The target is galactose oxidase from Rhizophagus irregularis, or possibly one domain of it.

Target sequence: MIVFDTISLTWSTGSTINAPSPRLSYTATLLSNGIIVFIGGIETNDVDINQLALYDTKVNKWSLMTARGVTLENRNSHSAVLTPDERIIIFGGL

Starting binder: MSEAQLRELFRRAERVHRRAAREEYRRTGKPPSFQFIADEKQQRIYLTGPVPAALMKLLTDFVKEFKQ

Predicted complex (target, then binder):
Amino acid sequence: MIVFDTISLTWSTGSTINAPSPRLSYTATLLSNGIIVFIGGIETNDVDINQLALYDTKVNKWSLMTARGVTLENRNSHSAVLTPDERIIIFGGL
Amino acid sequence: MSEAQLRELFRRAERVHRRAAREEYRRTGKPPSFQFIADEKQQRIYLTGPVPAALMKLLTDFVKEFKQ
Repeated sequence: MIVFDTISLTWSTGSTINAPSPRLSYTATLLSNGIIVFIGGIETNDVDINQLALYDTKVNKWSLMTARGVTLENRNSHSAVLTPDERIIIFGGL
Repeated sequence: MSEAQLRELFRRAERVHRRAAREEYRRTGKPPSFQFIADEKQQRIYLTGPVPAALMKLLTDFVKEFKQ
């Protein structure tokens, strides 16, 4: 992850500790609490859509979370939209 | 830098990102390998995957203009 700070006009690298492997065709959604949620995509196979990589922008830390509820087929090339109640709606994809 | 200038930077970066994503999809038939996330609250831009050349140029030119 590369970070551009628009105040200092500087580039930096986000933490690599527990960072997910490079991916294609994934979605990344910034929540109002400052967490970026990474969903789906392709590494060597489809990424498990129920395994969420989380990046906390306030403390520069990665974590993993397992989504609960209805199991969706793994997908890539999908769209994701953050709702006002902080749910992420996933639609489209392969 | 003023708030208006920052907002314009974010808008321009988003347009450049969308165009690069559409062009990559048109060329390869596959969705883009990169993501752009604007965090105006913390005044940061997060880039994952390979940064498109046009987006990198926009940001570096912006730095040159304002960091003299």

Every structure and outcome described here is a computational prediction, and none has been checked by experiment.

The first trial, P31Q, is predicted to be binding-neutral. P31 sits in a binder loop and rests against the target's S25 and S77. Glutamine keeps both contacts and adds a backbone hydrogen bond to S25. The extra bond brings no clear benefit, perhaps because polar groups at the edge of an interface are already well satisfied by water. The starting design remains the template, the best design so far, on which each new trial is built and against which it is judged.

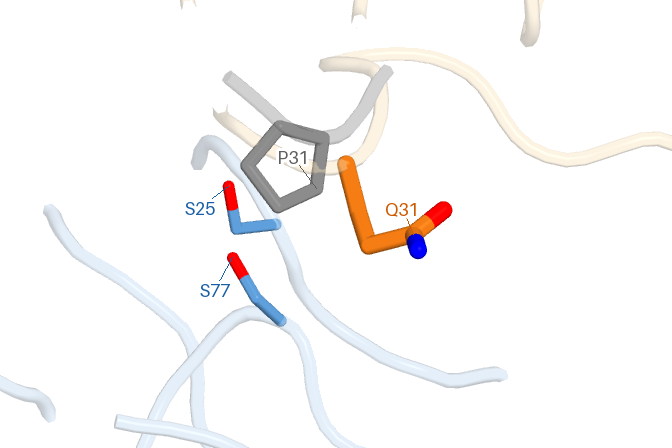
P31Q beside the target's S25 and S77, with the old side chain in gray, the new one in orange and target residues in blue. Here and below, any dashes link polar atoms that lie close in one sampled model; a bond that most other predictions lack is treated as absent in the text.

P31A yields a binder that is expected to grip the target about as firmly as the template does. The small alanine still reaches the target's S25 but loses S77. With proline, glutamine and alanine all faring alike, this loop position seems to ask little of its side chain. Proline stays.

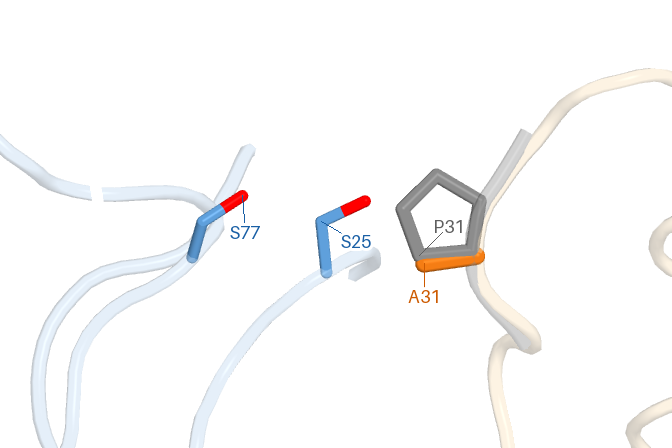
P31A with the target's S25 and S77.

The predicted affinity conferred by S33V roughly equals that of the template. S33, in the same binder loop, lies against the target's L24, and valine does the same. A hydrophobic side chain might seem the better neighbor for a leucine, but it finds no additional partner, and the substitution is not kept.

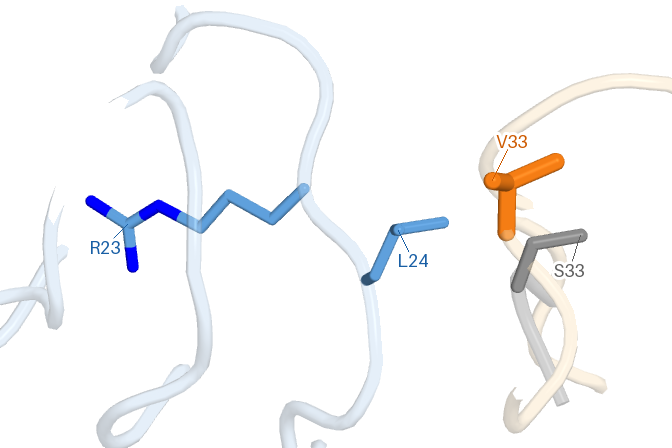
S33V near the target's R23 and L24.

The L59K mutant should bind the target less avidly than the template. L59, on the binder's second helix, nestles against the target's aromatic F4 and W11. Lysine holds on to W11 but loses F4. Nearby, the binder's M56 comes off W11 and its F62 comes off the target's L9, and new contacts from the binder's L9 and F66 do not make up the difference. The likely trouble is a charged group on a hydrophobic face, where it is costly to strip of water. Leucine is retained.

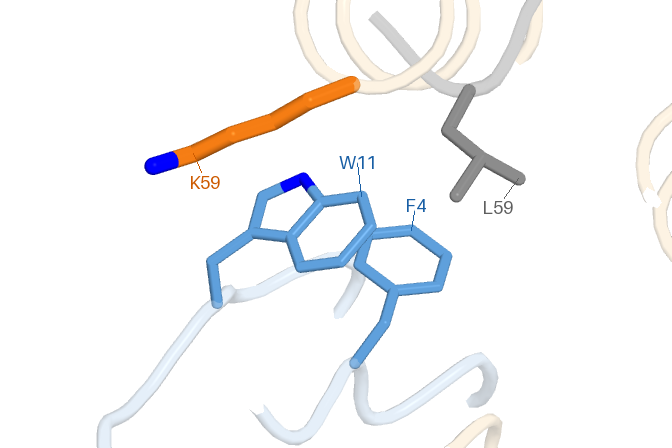
L59K against the target's F4 and W11.

L9T is, by prediction, neither a gain nor a loss for binding. The binder's L9, on its first helix, only grazes the target's F4 and T6. The shorter threonine makes no lasting contact, while the binder's F62 picks up F4. The leucine was probably contributing little to the interface, and the template is unchanged.

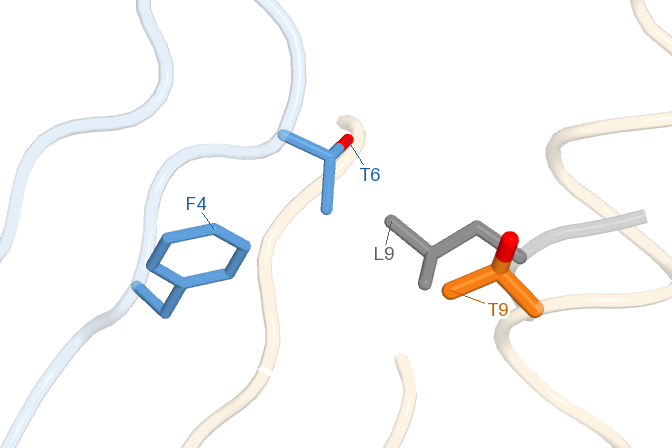
The binder's L9T substitution with the target's F4 and T6.

K41L/L47A/V63N yields a binder that is predicted to grip the target far less firmly than the template. No reliable bound structure emerges, so only the old contacts can guide us. K41, in a binder loop, had no consistent partner on the target. L47, on the binder's second strand, paired its backbone with the target's I2 and leaned on W11, while V63, on the second helix, covered the target's F4 and L9. Shrinking one hydrophobic side chain and making another polar plausibly undermines this greasy patch, though no single substitution can be blamed. All three are discarded.

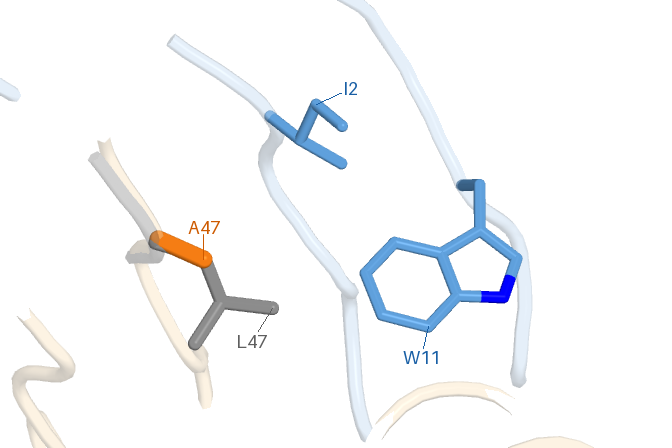
L47A with the target's I2 and W11.

The computed affinity conferred by K41L/R44S/L59E trails that of the template by a wide margin. Again the binder cannot be placed on the target with confidence. R44, on its second strand, had lain against the target's V3 and hydrogen-bonded to the backbone of T57, a reach that serine lacks. L59E puts a charge where leucine met the target's F4 and W11, echoing L59K. Either could be responsible, and K41L is not cleared, since it appears only in combinations. None is carried forward.

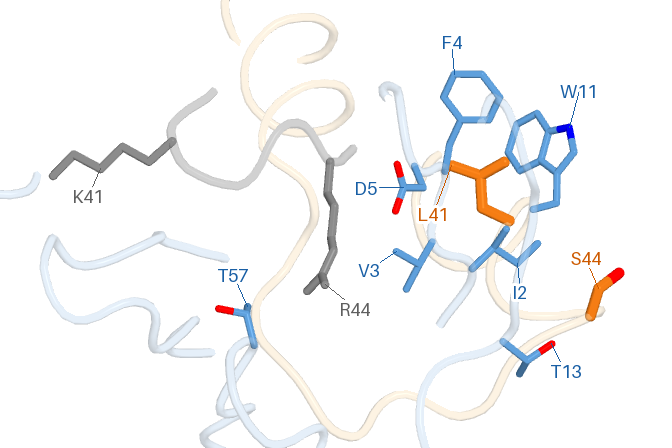
R44S and K41L, with the variant laid onto the earlier design's pose, alongside target residues including V3, D5 and T57.

The F10L mutant should bind the target much as the template does. F10, on the binder's first helix, touches the target's T6. Leucine gives up that contact, and the binder's F66 gains one with the target's L9. As at position 9, a smaller side chain on this helix costs little, which suggests that both positions are peripheral. Phenylalanine stays.

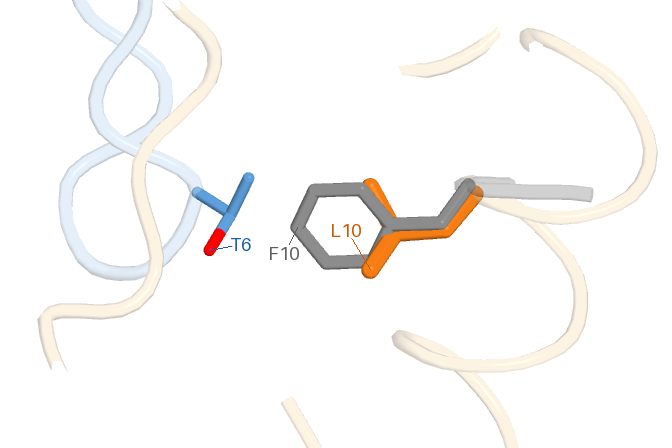
F10L next to the target's T6.

L9F/Q35Y/Y46A is a large predicted loss for binding. The variant has no dependable bound pose. In the template, Y46 on the binder's second strand spreads across the target's M1, V3, I36, Y55 and T57, a surface that alanine could not begin to cover. Q35, on the first strand, hydrogen-bonds to the backbone of the target's Y26 and lies against Y26 and A28, an arrangement a bulky tyrosine may not reproduce. L9F enlarges a binder residue that was hardly in contact. Losing the ring at 46 is a natural suspect, but the trial does not separate the three, and all are dropped.

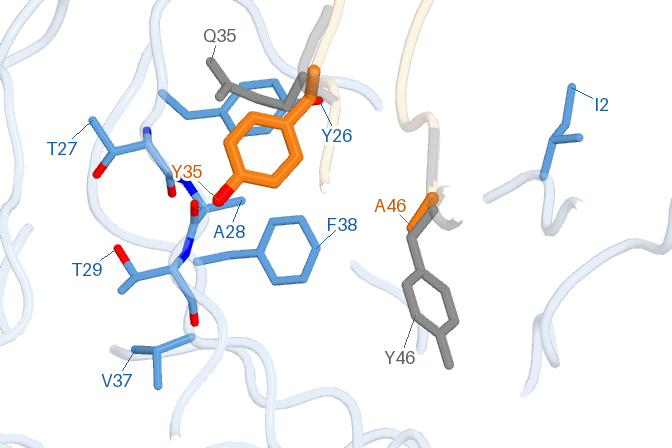
Q35Y and Y46A, with the variant laid onto the earlier design's pose, alongside target residues including I2, Y26, A28 and F38.

Q42S yields a binder that is modelled to grip the target more firmly than the template. Q42, in the loop leading into the binder's second strand, hydrogen-bonds to the target's T57. Serine loses that bond and merely brushes the target's I7, so the local contacts do not explain the gain.

More happens elsewhere. The binder's S33 gains a backbone hydrogen bond to the target's Y26, V51 meets the target's I2, and T60 hydrogen-bonds to W11. In exchange, the binder's P31 leaves S25, R44 loses its bond to T57, and L59 leaves F4. The binder may simply have settled into a better overall fit. The Q42S design becomes the template.

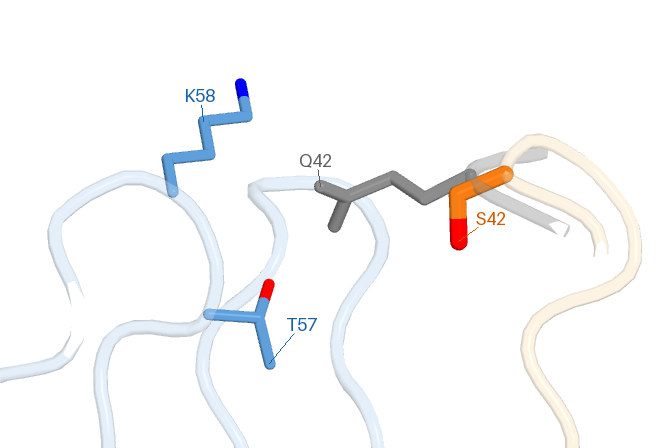
Q42S near the target's T57 and K58.

The affinity conferred by L47I is predicted to fall short of the new template's. Isoleucine preserves this strand position's backbone pairing with the target's I2 but loses the leucine's contact with W11. The binder's T60 also loses its hydrogen bond to W11, and its I45 and V63 come away from the target's T6, although the first helix and P31 make some new contacts. Isoleucine is just as hydrophobic as leucine but branches closer to the backbone, and in this setting that shape seems to serve the tryptophan less well. The template keeps L47.

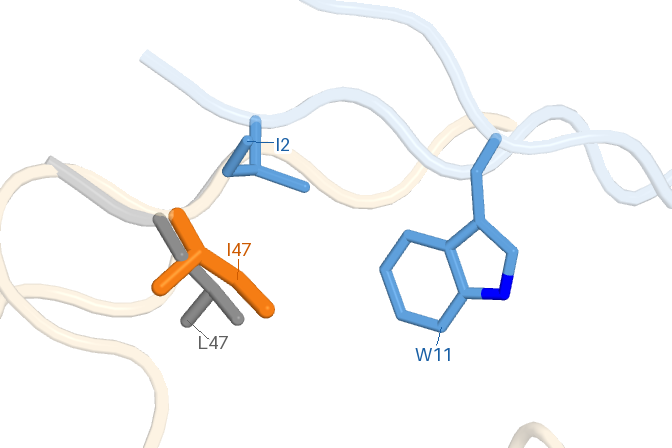
L47I with the target's I2 and W11.

The T48D mutant should bind the target more avidly than the template. T48, on the binder's second strand, sits against the target's M1 and F38 and hydrogen-bonds to Y26, with a backbone bond as well. Aspartate keeps all of this. Meanwhile the binder's L47 and M56 both close in on the target's I2, and S33 loses its backbone bond to Y26. A carboxylate is a strong hydrogen-bond acceptor and may suit Y26 better than threonine does, or the benefit may come from the snugger packing around I2. D48 joins S42 in the template.

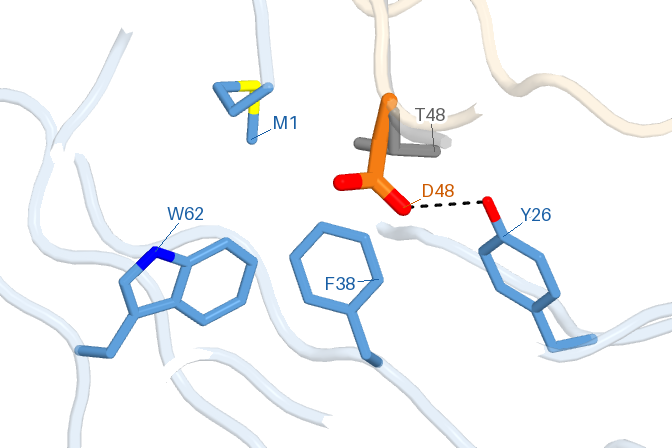
T48D among the target's M1, Y26, F38 and W62.

K67R is expected to be binding-neutral. K67, near the end of the binder's second helix, hydrogen-bonds to the backbone of the target's T6. Arginine keeps the bond and also touches the target's I7. Either long, basic side chain appears able to do the job, and lysine stays.

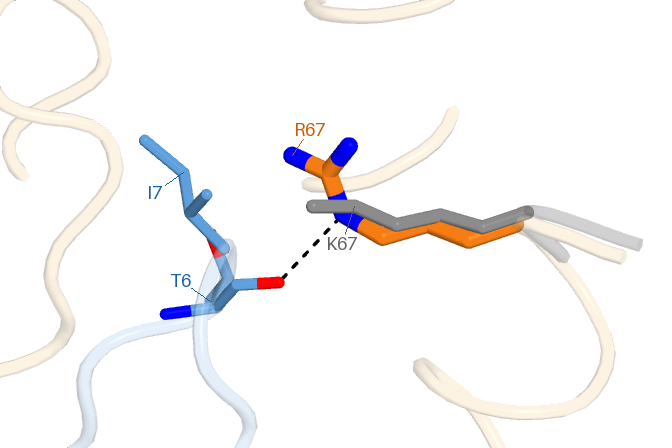
K67R with the target's T6 and I7.

F34Y/S42Q/L47I yields a binder that, compared to the template, is predicted to grip the target more firmly. In the binder's loop, F34 only skimmed the target's Y26, and tyrosine has no stable contact at all. Restoring Q42 brings back its hydrogen bond to the target's T57, and the binder's R44 again bonds to the T57 backbone while giving up a salt bridge with the target's D5. The binder's I45 loses touch with T6. This time I47 keeps everything leucine had: the backbone pairing with the target's I2 and the packing against I2 and W11.

Two of these substitutions run against earlier results, since serine had beaten glutamine at 42 and leucine had beaten isoleucine at 47. Their effects may depend on the surroundings, which now include D48 and Y34, but the credit cannot be divided. All three enter the template.

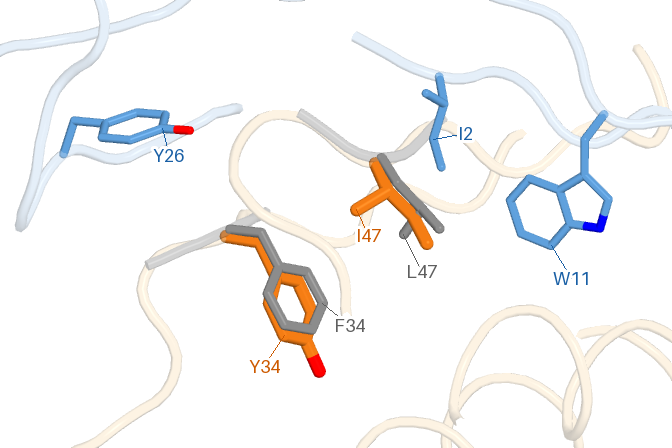
L47I and F34Y with the target's I2, W11 and Y26.

The predicted affinity conferred by R44Y/Y46F/V63A lags far behind that of the template. On the binder's second strand, Y44 keeps the target's V3 and touches D5, but lacks arginine's hydrogen bond to the T57 backbone. F46 meets the same target residues as tyrosine did, only without the hydroxyl. On the second helix, A63 still reaches the target's F4 and L9 but not T6. The binder's I45 also slips off F4, and its I47 and M56 off I2, despite new contacts from the first helix and P31. Thinner hydrophobic packing and the lost bond could both contribute, and the individual shares are unknown. The template stands.

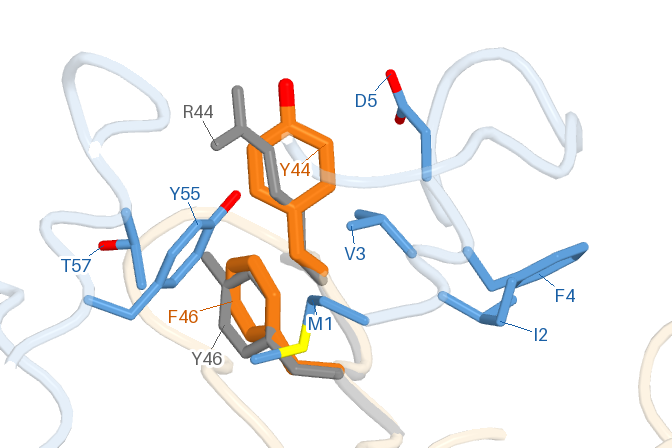
Y46F and R44Y with target residues including M1, V3, D5, Y55 and T57.

The K64N mutant should bind the target less avidly than the template. K64, on the binder's second helix, lies against the target's L9, presumably using the hydrocarbon stretch of its side chain. The shorter asparagine has no steady partner. The binder's I45 also loses the target's F4, and I47 its packing with I2 and W11, while the first helix and P31 gain contacts at the margins. These distant changes hint that the whole binder shifts slightly. Lysine is kept.

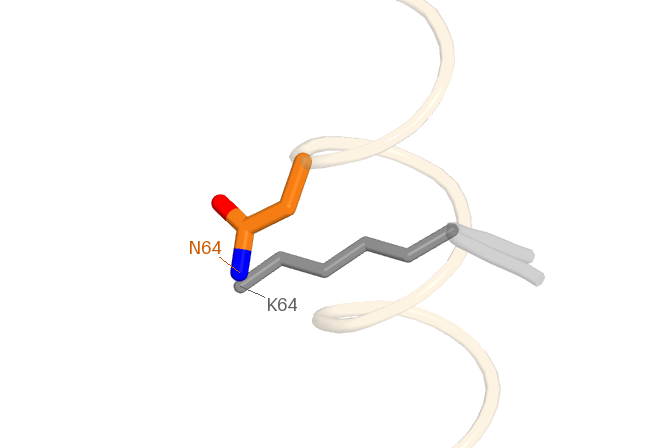
K64N, with the old binder laid onto the new pose and no target residue close enough to be drawn.

I45R is predicted to be a heavy loss for binding. I45, in the middle of the binder's second strand, pairs its backbone with the target's F4 and presses its side chain against the same residue. Arginine keeps the backbone pairing but loses the packing. The binder's R44 also leaves the target's V3, and I47 and V51 no longer pack against I2. New contacts from the binder's L6 and P31 do not compensate. A long, charged side chain probably fits poorly on this hydrophobic face, and backbone pairing alone seems insufficient. Isoleucine stays.

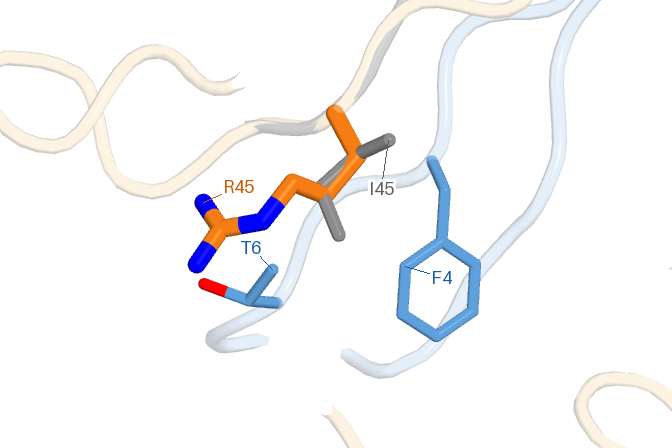
I45R with the target's F4 and T6.

The best design overall is the template that emerged from F34Y/S42Q/L47I. Because position 42 returned to glutamine, it differs from the start by F34Y/L47I/T48D. Its interface is modelled with confidence, and it is predicted to bind far better than the starting design.

Final binder: MSEAQLRELFRRAERVHRRAAREEYRRTGKPPSYQFIADEKQQRIYIDGPVPAALMKLLTDFVKEFKQ

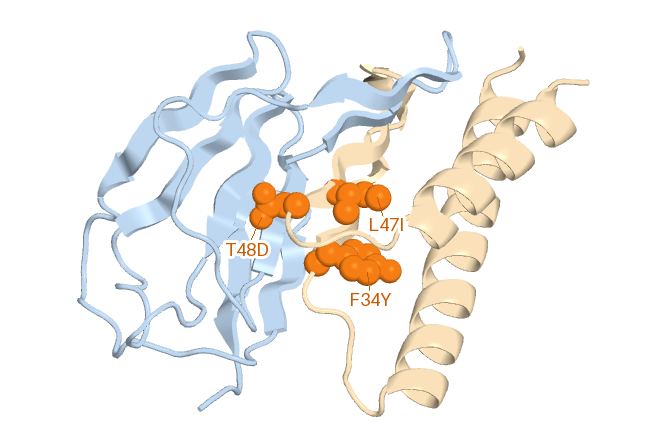
The whole final complex, with the target in pale blue, the binder in pale orange and the side chains that differ from the start as orange spheres.

For this target, the predictions favor a binder strand that pairs with the target's N-terminal stretch, with binder positions 43, 45 and 47 bonding to the backbone of T6, F4 and I2. Hydrophobic side chains at 45 and 47, backed by M56, L59 and V63 on the second helix, cover the target's I2, F4, L9 and W11. Whether leucine or isoleucine is better at 47 depends on the rest of the design. The long K64 adds to the cover over the target's L9.

On the strand's other face, the best design has a large aromatic at 46 over the target's M1, V3, I36 and Y55, and arginine at 44 reaching the T57 backbone. Both were changed only in combinations, so their importance is inferred. Aspartate is favored over threonine at 48, beside the target's Y26, and the binder's Q35, I37 and D39 extend the interface across Y26, A28 and L30. Binder positions 9, 10, 31, 33 and 67 tolerate the single substitutions tried, with no clear gain.

The predictions argue against charged side chains at 45 and 59, against asparagine at 64, and against combinations that shrink or polarize the central hydrophobic residues. Extra contacts at the rim are not expected to make up for looser packing on the target's I2, F4 and W11.